Target, an ArsR/SmtB family metalloregulatory transcription factor from Saprospirales: MAYTTDSLQFLERATETLRAAAHPIRLSIIGLLAEEGPRTVKHIHESLDIQQPVASHHLRIMKDKGIVDVERDGQNSRYGLRDKRFAGLLEIMRELI

Starting antibody Fv: VH: QVQLVQSGAEVKKPGSSVKVSCKASGGSSLSNIISWVRQAPGQGLEWMGWININNGRTNYAQKFQGRVIITADESSNTAYMELNSLKSEDTAVYYCAKKVIELILIGGFWVLKVTYIWGQGTMVTVSS VL: DIVLTQTPLSLPVSLGDQASISCRSSQSRLQRILGSSLHWYLQKPGQSPKLLIYKASNRESGVPDRFSGSGSGTDFTLKISRVEAEDLGVYFCSQYGISNELTFGAGTKLELK

Predicted starting complex, target first:
């Protein structure tokens, strides 16, 4: 099958975005944010019972691919889901598997 | 709005089977899950199992494993619950409940709302 | 598997009283994160359960503001600020689990003294 430059570029970007979600900790963060709304890194790492540098690392991976976004509020930064399709991701997966 | 309409009341003898239908109409949802829940007179709610009406996958509560069969007809958007080897303690109202997923935008971020819509119930009476 | 423990099982009241119903969940921290919102229902005789509160504290449309839900983690409370005759019935808490199983509390019967 011959791909156009545009279709190959799309498939490469789609793959990298899926990889950014494909981790138990990152899926757990997505689920937490879908349930509770935007949260700080402190709240996230405490809720997941992981160390704060671990939570920050996974948030950066997802932010770089547009899965989460951050809103600054003075000294507090809150991460949340800007796209409803990611907010529904765990429910979709729960019904598939 | 999603609505669930169940089949009518039934009177059954011990040892027989019953098959209750639940037709979903209106609206669409991300979820294809229909659960079955029963309630004996004066008792609480008891989950029996669910079906994904799109792919036919089921999950049964351990208490009902081997006696309940939940099926679906995707073309008519209808789920069925069949309970075999009926006993007098199976006398109950049988409900279907459909999972409804809503996504709500709050302050520029998306939040999940999951609820259930209930059918009207089907009374099944098991007596000699 | 989630176990929901309601207290009390019976709650006798006079009209105008404040009522409080507790629901305690056995769910793990991970189960909470994976999306098992706590709901409150009222069931009147001969009727299907009617949603009052979703996600622990949010009133469903059309539910009077005398109903409020609170709590987080594993401990949840439903309060009625002034009980009216239409509020009598059986109250259930409910959650759904990781595999979409529904779990219900045993119920609290709100009844006149």
């Amino acid at each position: 099958m011959a791909y156009t430059t545009d279709s190959l570029q799309f498939l490469e970007r789609a793959t990298e975005t899926l990889r950014a979600a494909a981790h138990p900790i990152r899926l757990s963060i997505i689920g937490l944010l879908a349930e509770e709304g935007p949260r700080t890194v402190k709240h996230i790492h405490e809720s997941l019972d992981i160390q704060q540098p671990v939570a920050s690392h996974h948030l950066r991976i997802m932010k770089d691919k547009g899965i989460v976004d951050v809103e600054r509020d003075g000294q507090n930064s809150r991460y949340g889901l800007r796209d409803k399709r990611f907010a529904g991701l765990l429910e979709i997966m729960r019904e598939l598997i | 709005q999603v609505q669930l309409v169940q089949s009518g009341a039934e009177v059954k003898k011990p040892g027989s089977s019953v098959k209750v239908s639940c037709k979903a109409s209106g609206g669409s949802s991300l979820s294809n899950i229909i659960s079955w829940v029963r309630q004996a007179p004066g008792q609480g709610l008891e989950w029996m199992g669910w079906i994904n009406i799109n792919n036919g996958r089921t999950n049964y509560a351990q208490k009902f494993q081997g006696r309940v069969i939940i099926t679906a007809d995707e073309s008519s958007n209808t789920a069925y619950m069949e309970l075999n080897s009926l006993k007098s303690e199976d006398t109950a109202v049988y409900y279907c409940a459909k999972k409804v997923i809503e996504l709500i935008l709050i302050g520029g971020f998306w939040v999940l709302k999951v609820t259930y819509i209930w059918g009207q119930g089907t009374m099944v009476t098991v007596s000699s | 598997d989630i176990v929901l423990t309601q207290t009390p099982l019976s709650l006798p009241v006079s009209l105008g009283d404040q009522a409080s119903i507790s629901c305690r969940s056995s769910q793990s921290r991970l189960q909470r994160i994976l999306g098992s919102s706590l709901h409150w229902y009222l069931q009147k005789p001969g009727q299907s359960p009617k949603l009052l509160i979703y996600k622990a504290s949010n009133r469903e449309s059309g539910v009077p503001d005398r109903f409020s839900g609170s709590g987080s983690g594993t401990d949840f409370t439903l309060k009625i600020s002034r009980v009216e005759a239409e509020d009598l019935g059986v109250y259930f808490c409910s959650q759904y689990g990781i595999s979409n199983e529904l779990t219900f509390g045993a119920g609290t019967k709100l009844e006149l003294k």

The site spanned a helix carrying Ala34 and Glu35, strands and loops around Glu71 and Arg82, and the C-terminal helix carrying Glu91, Arg94 and Glu95. At the start, CDR-H3 reached from Pro38 and Arg82 to Glu91, CDR-H1 and CDR-H2 met the C-terminal end, and VL touched both helices. Antibody residues are marked VH or VL and numbered sequentially along each chain; unmarked residues are the target's. Every structure and binding outcome here was computed, not measured.

Candidate 1 changed VH Asn55 to Tyr, VH Phe109 to Trp and VL Ile98 to Phe, and the modelled interaction got much weaker. VH Phe109 had rested against Pro38, Glu71, Gly80, Leu81 and Arg82, whereas the tryptophan lay against Arg85. VL Phe98 lost the backbone hydrogen bond to Arg94, and VH Tyr55 made no lasting contact. Leaving that broad patch probably hurt, though no edit was isolated. The start remained the working design.

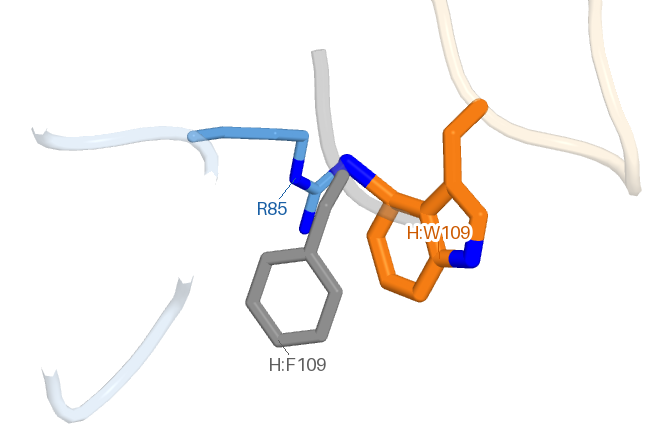
VH Phe109 to Trp near Arg85, with the old binder overlaid on the new pose, the old side chain gray, the new one orange and target residues blue. Each close-up shows one of several predicted models, with close polar atoms joined by dashes; the discussion ignores those that don't recur across predictions.

Candidate 2 combined VH Asn32 to Lys, VH Val111 to Gly and VL Tyr96 to Arg. The modelled interaction strengthened. VL Arg96 replaced a hydrogen bond to Glu91 with a salt bridge, plausibly worth its closeness to the positive Arg94. VH Lys32 kept the backbone bond to Glu95, and VH 111 stayed peripheral. Although CDR-H3 lost some contact with Arg82, this became the working design.

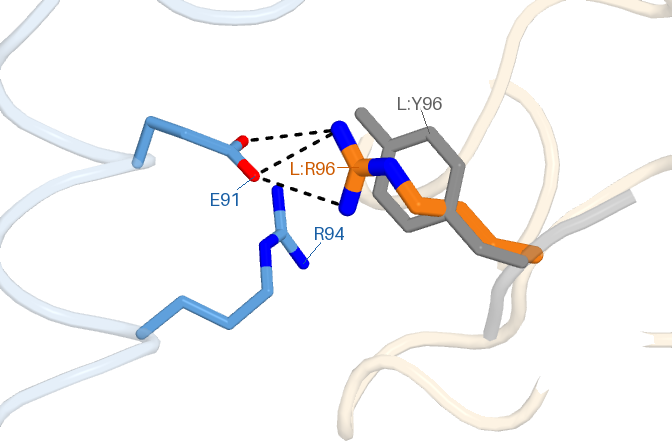
VL Tyr96 to Arg beside Glu91 and Arg94.

With VH Leu30 to Asn and VH Leu112 to Gly, candidate 3 gave a stronger modelled interaction. VH Gly112 gave up the leucine's packing against Ala34 and Glu91 but kept the backbone bond to Ala34, while VH 30 still only grazed Glu95. The contacts did not explain the gain. Both edits were carried forward.

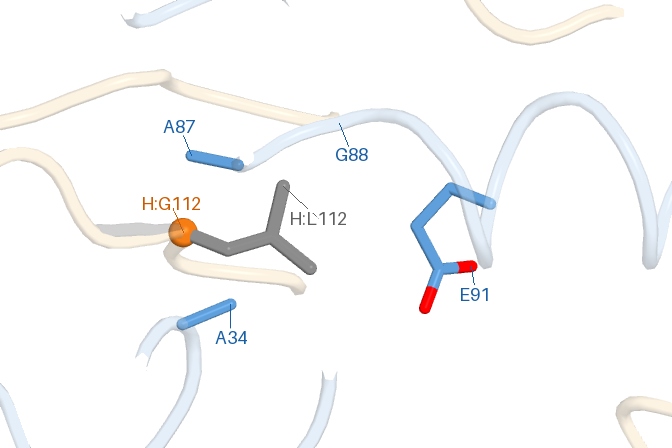
VH Leu112 to Gly near Ala34, Ala87, Gly88 and Glu91.

Candidate 4, VH Ser31 to His with VH Ile33 to Thr, weakened the modelled interaction and was dropped. VH Thr33 traded packing for a hydrogen bond to Glu95, and VH Asn52 gained one too, but VH 31 and VH 32 lost theirs. The original arrangement apparently suited this carboxylate better.

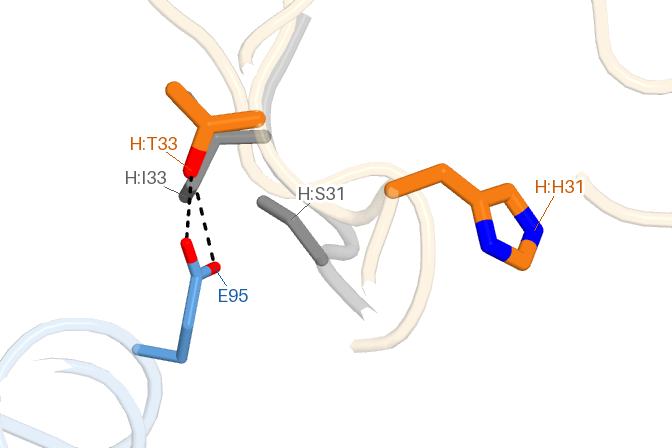
VH Ile33 to Thr and VH Ser31 to His around Glu95.

Candidate 5 changed VH Lys32 to Ser, VH Leu103 to Tyr, VH Gly108 to Asn and VH Gly111 to Ser; the modelled interaction grew stronger. VH Tyr103 extended the contact with Lys84 and Ala87 to Gly88, where a flat ring could lie close to the helix. VH Asn108 hydrogen-bonded to Glu71, which the glycine had not engaged. VH Ser32 kept its backbone bond and VH Ser111 remained marginal. The added contacts probably helped, and all these edits entered the working design.

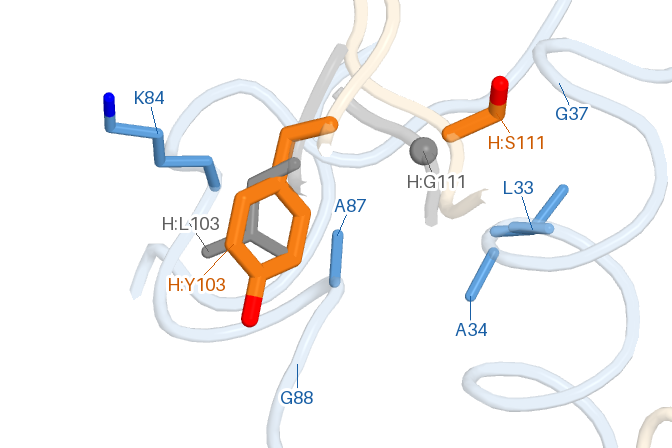
VH Leu103 to Tyr and VH Gly111 to Ser among Leu33, Ala34, Gly37, Lys84, Ala87 and Gly88.

In candidate 6, VH Ser31 to Lys and VH Val114 to Arg left the modelled interaction weaker. The arginine added salt bridges with Glu35 and Glu91 to the valine's packing against Glu91, but VH 31 and VH 32 lost their bonds to Glu95. The new charge pairs apparently could not compensate, and neither edit was kept.

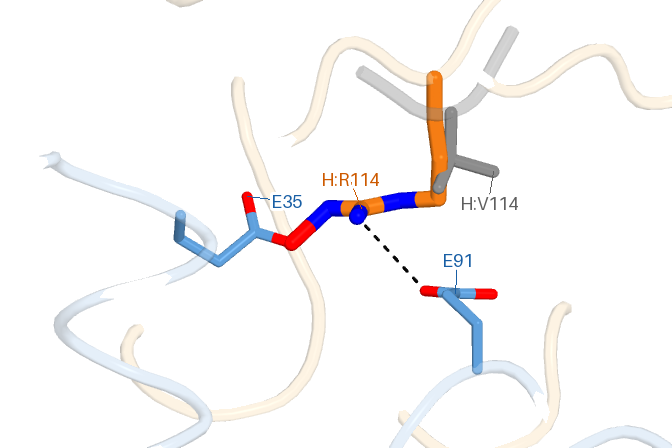
VH Val114 to Arg with Glu35 and Glu91.

Candidate 7 carried VH Ser32 to Tyr, VH Ile101 to Leu, VH Tyr103 to Trp and VH Gly112 to Ser. The modelled interaction was essentially unchanged. VH Trp103 bonded to the Lys84 backbone but left Ala87 and Gly88, and VH Ser112 added a bond to Ala34. The other positions kept their contacts. Gains and losses may have cancelled, and the working design stood.

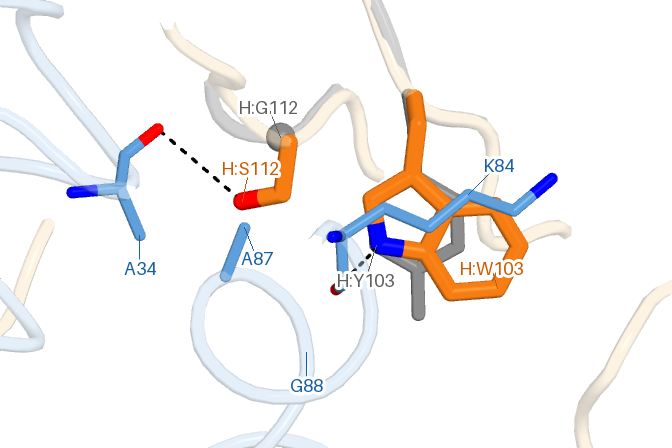
VH Tyr103 to Trp and VH Gly112 to Ser near Ala34, Lys84, Ala87 and Gly88.

Candidate 8 made the edits VH Ser32 to Asn, VH Asn108 to Gly, VL Arg96 to Glu and VL Ile98 to Pro, and the modelled interaction weakened sharply. VL Glu96 put a negative charge beside Glu91 in place of the salt bridge. VL Pro98 lost the backbone bond to Arg94, and VH Gly108 let go of Glu71, while VH Asn32 still held Glu95. Any of these losses could have contributed, and the set was discarded.

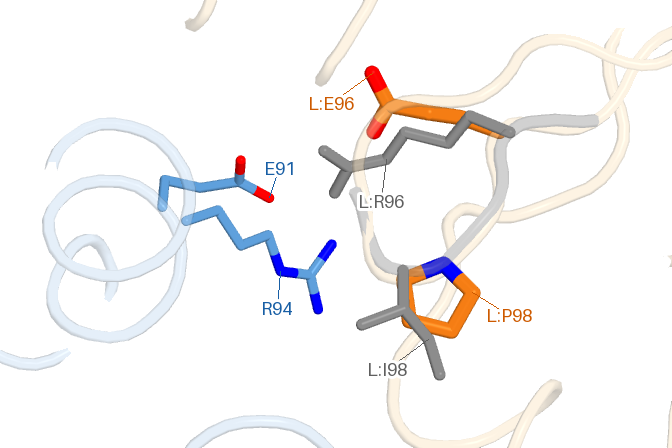
VL Arg96 to Glu and VL Ile98 to Pro facing Glu91 and Arg94.

VH Phe109 to Trp and VL Ile33 to Val made up candidate 9, whose modelled interaction was weaker. This time the tryptophan stayed on the phenylalanine's patch and bonded to Glu71, but VH Asn108 lost Glu71 and VH Ile106 lost Pro38. VL Val33 still touched Ser28 and Leu48. The larger ring may have displaced its neighbours; neither edit was retained.

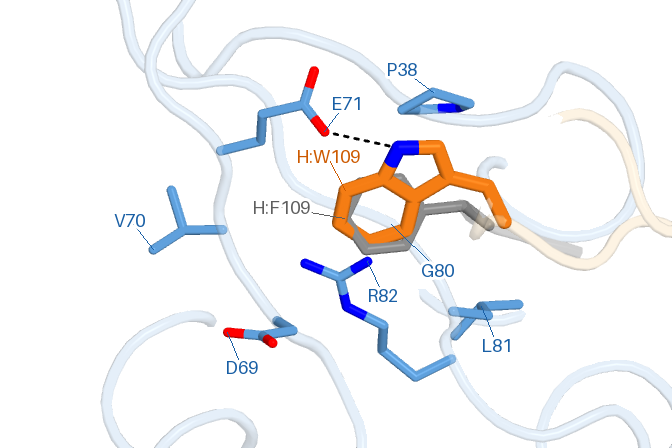
VH Phe109 to Trp against Pro38, Asp69, Val70, Glu71, Gly80, Leu81 and Arg82.

Candidate 10, VH Ile101 to Leu with VL Gly35 to Ala, left the modelled interaction about level and was not adopted. Leucine lay against Glu91 as isoleucine had, and VL 35 merely shifted from brushing Glu35 to brushing Arg94.

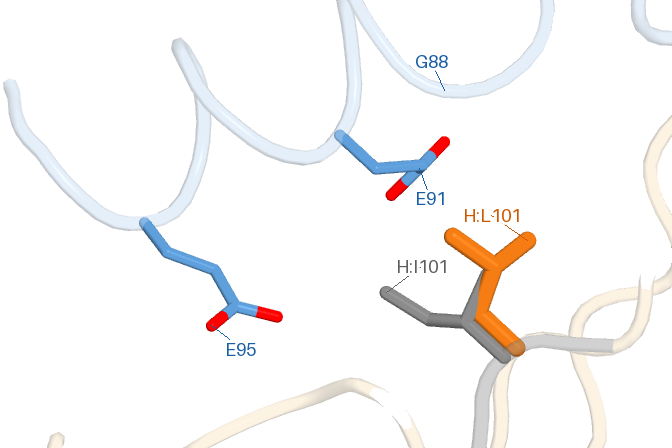
VH Ile101 to Leu near Gly88, Glu91 and Glu95.

For candidate 11, VH Arg57 to Lys and VH Lys99 to Arg, the modelled interaction came out weaker. The VH 57 hydrogen bond moved from the backbone of Leu96 to that of Ile97. VH Arg99 kept the lysine's salt bridges with Glu91 and Glu95 and its proximity to Arg94. The contacts offered no clear cause, and both swaps were dropped.

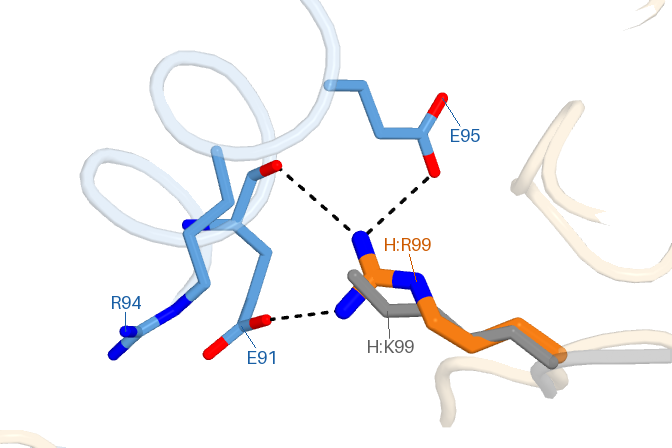
VH Lys99 to Arg among Glu91, Arg94 and Glu95.

Candidate 12 changed VL Leu30 to Phe and VL Ile33 to Lys, with no real change in the modelled interaction. VL Lys33 left Ser28 and Leu48 for Leu32 and a salt bridge with Glu36, while VL Phe30 newly reached Leu48. This looked like an even exchange, and the working design stayed.

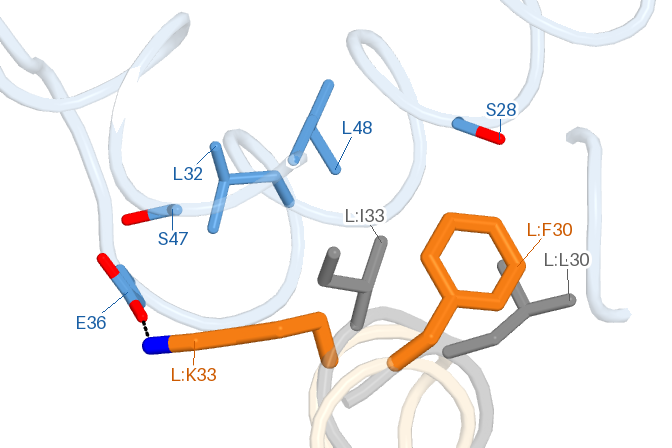
VL Ile33 to Lys and VL Leu30 to Phe near Ser28, Leu32, Glu36, Ser47 and Leu48.

Under candidate 13, VH Ile101 to Phe and VH Gly112 to Leu, the modelled interaction held steady. VH Phe101 kept the Glu91 contact, and VH Leu112 added packing against Ala34, Gly88 and Glu91, but VH Tyr103 lost Gly88. Neither edit was kept. Since leucine returned without evident cost, glycine alone could not be credited for candidate 3.

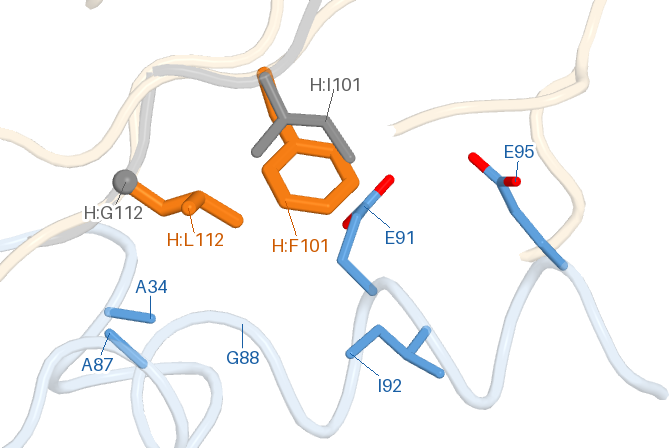
VH Gly112 to Leu and VH Ile101 to Phe near Ala34, Ala87, Gly88, Glu91, Ile92 and Glu95.

Candidate 14 combined VH Ser31 to Thr, VH Ser32 to Asp, VL Lys55 to Arg and VL Asn100 to Arg. It weakened the modelled interaction and was set aside. VH Thr31 touched Glu95 without the serine's hydrogen bond, and VH Asp32 brought a like charge close to it, both plausible costs. VL Arg55 reproduced the lysine's contacts with Glu35, and VL 100 lost its faint contacts.

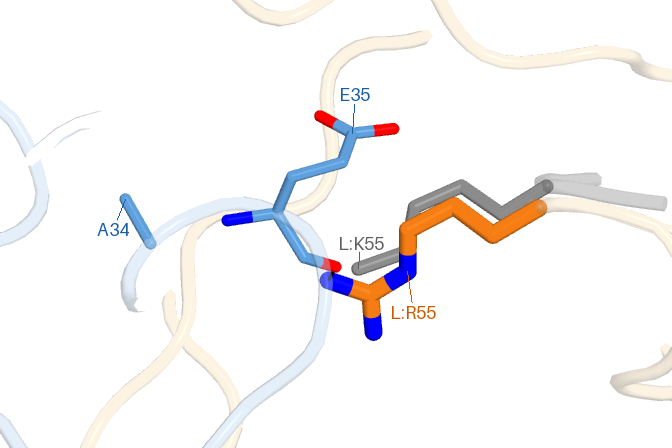
VL Lys55 to Arg beside Ala34 and Glu35.

Candidate 15 changed VH Ile33 to Leu, VH Ile101 to Tyr and VL Gln31 to Asp, and the modelled interaction was about the same. VH Tyr101 gained Gly88 and a bond to the Ala87 backbone, but VH Tyr103 lost both residues, suggesting competition for one surface. VH Leu33 still rested against Glu95, and VL 31 remained unengaged. Nothing was carried forward.

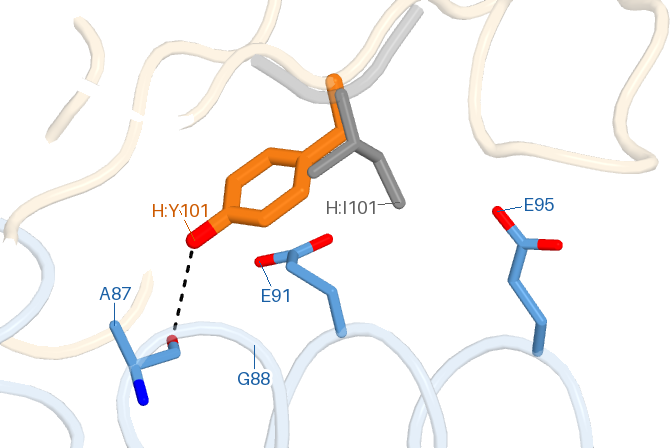
VH Ile101 to Tyr near Ala87, Gly88, Glu91 and Glu95.

With VH Ser32 to Asn, VH Asn108 to Gly and VH Phe109 to Tyr, candidate 16 showed a weaker modelled interaction. VH Gly108 again gave up Glu71, and VH Tyr109 bonded to the Glu71 backbone but lost Val70. VH Asn32 preserved the bond to Glu95. The losses on the strand probably outweighed the new bond, and the edits were rejected.

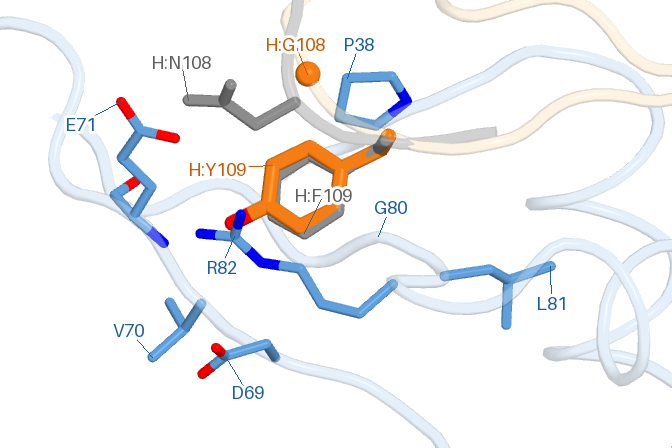
VH Phe109 to Tyr and VH Asn108 to Gly near Pro38, Asp69, Val70, Glu71, Gly80, Leu81 and Arg82.

Candidate 5 was the best overall, with a confidently predicted interface and a much stronger modelled interaction than the start. It had accumulated VH Asn30, Ser32, Tyr103, Asn108, Ser111 and Gly112, together with VL Arg96.

Final design: VH: QVQLVQSGAEVKKPGSSVKVSCKASGGSSNSSIISWVRQAPGQGLEWMGWININNGRTNYAQKFQGRVIITADESSNTAYMELNSLKSEDTAVYYCAKKVIEYILIGNFWSGKVTYIWGQGTMVTVSS VL: DIVLTQTPLSLPVSLGDQASISCRSSQSRLQRILGSSLHWYLQKPGQSPKLLIYKASNRESGVPDRFSGSGSGTDFTLKISRVEAEDLGVYFCSQRGISNELTFGAGTKLELK

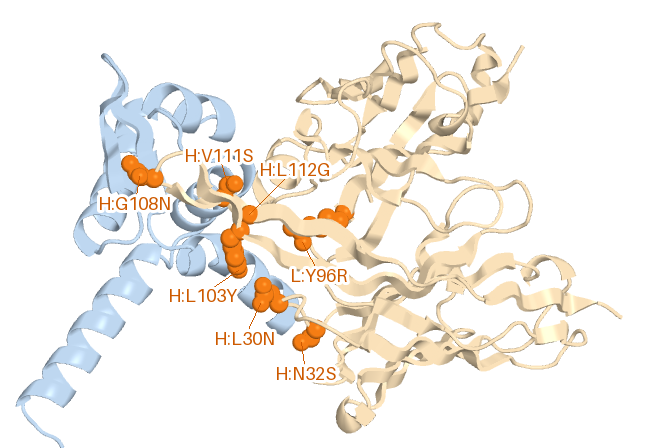
The final complex, with the target pale blue, the binder pale orange and side chains that differ from the start as orange spheres.

Although edits always came in groups, the predictions favored a consistent pattern. The acidic C-terminal helix was best met by positive VH Lys99 and VL Arg96 at Glu91, and by small, hydrogen-bonding VH Ser31 at Glu95, with nonpolar VH 33 alongside. In CDR-H3 they favored Phe109 across the strand patch, Trp110 along Leu81 to Lys84, polar Asn108 at Glu71 and aromatic Tyr103 over Ala87 and Gly88. VH 32 and VH 112 bonded through the backbone and tolerated varied side chains, while VH 101 accepted aliphatic or aromatic ones. VL Ile98 supplied a backbone bond to Arg94 that was lost in both candidates replacing it.

The predictions disfavored acidic residues facing Glu91 or Glu95, larger side chains at VH 31 or VH 109, and new salt bridges or hydrogen bonds gained at the expense of neighbouring contacts.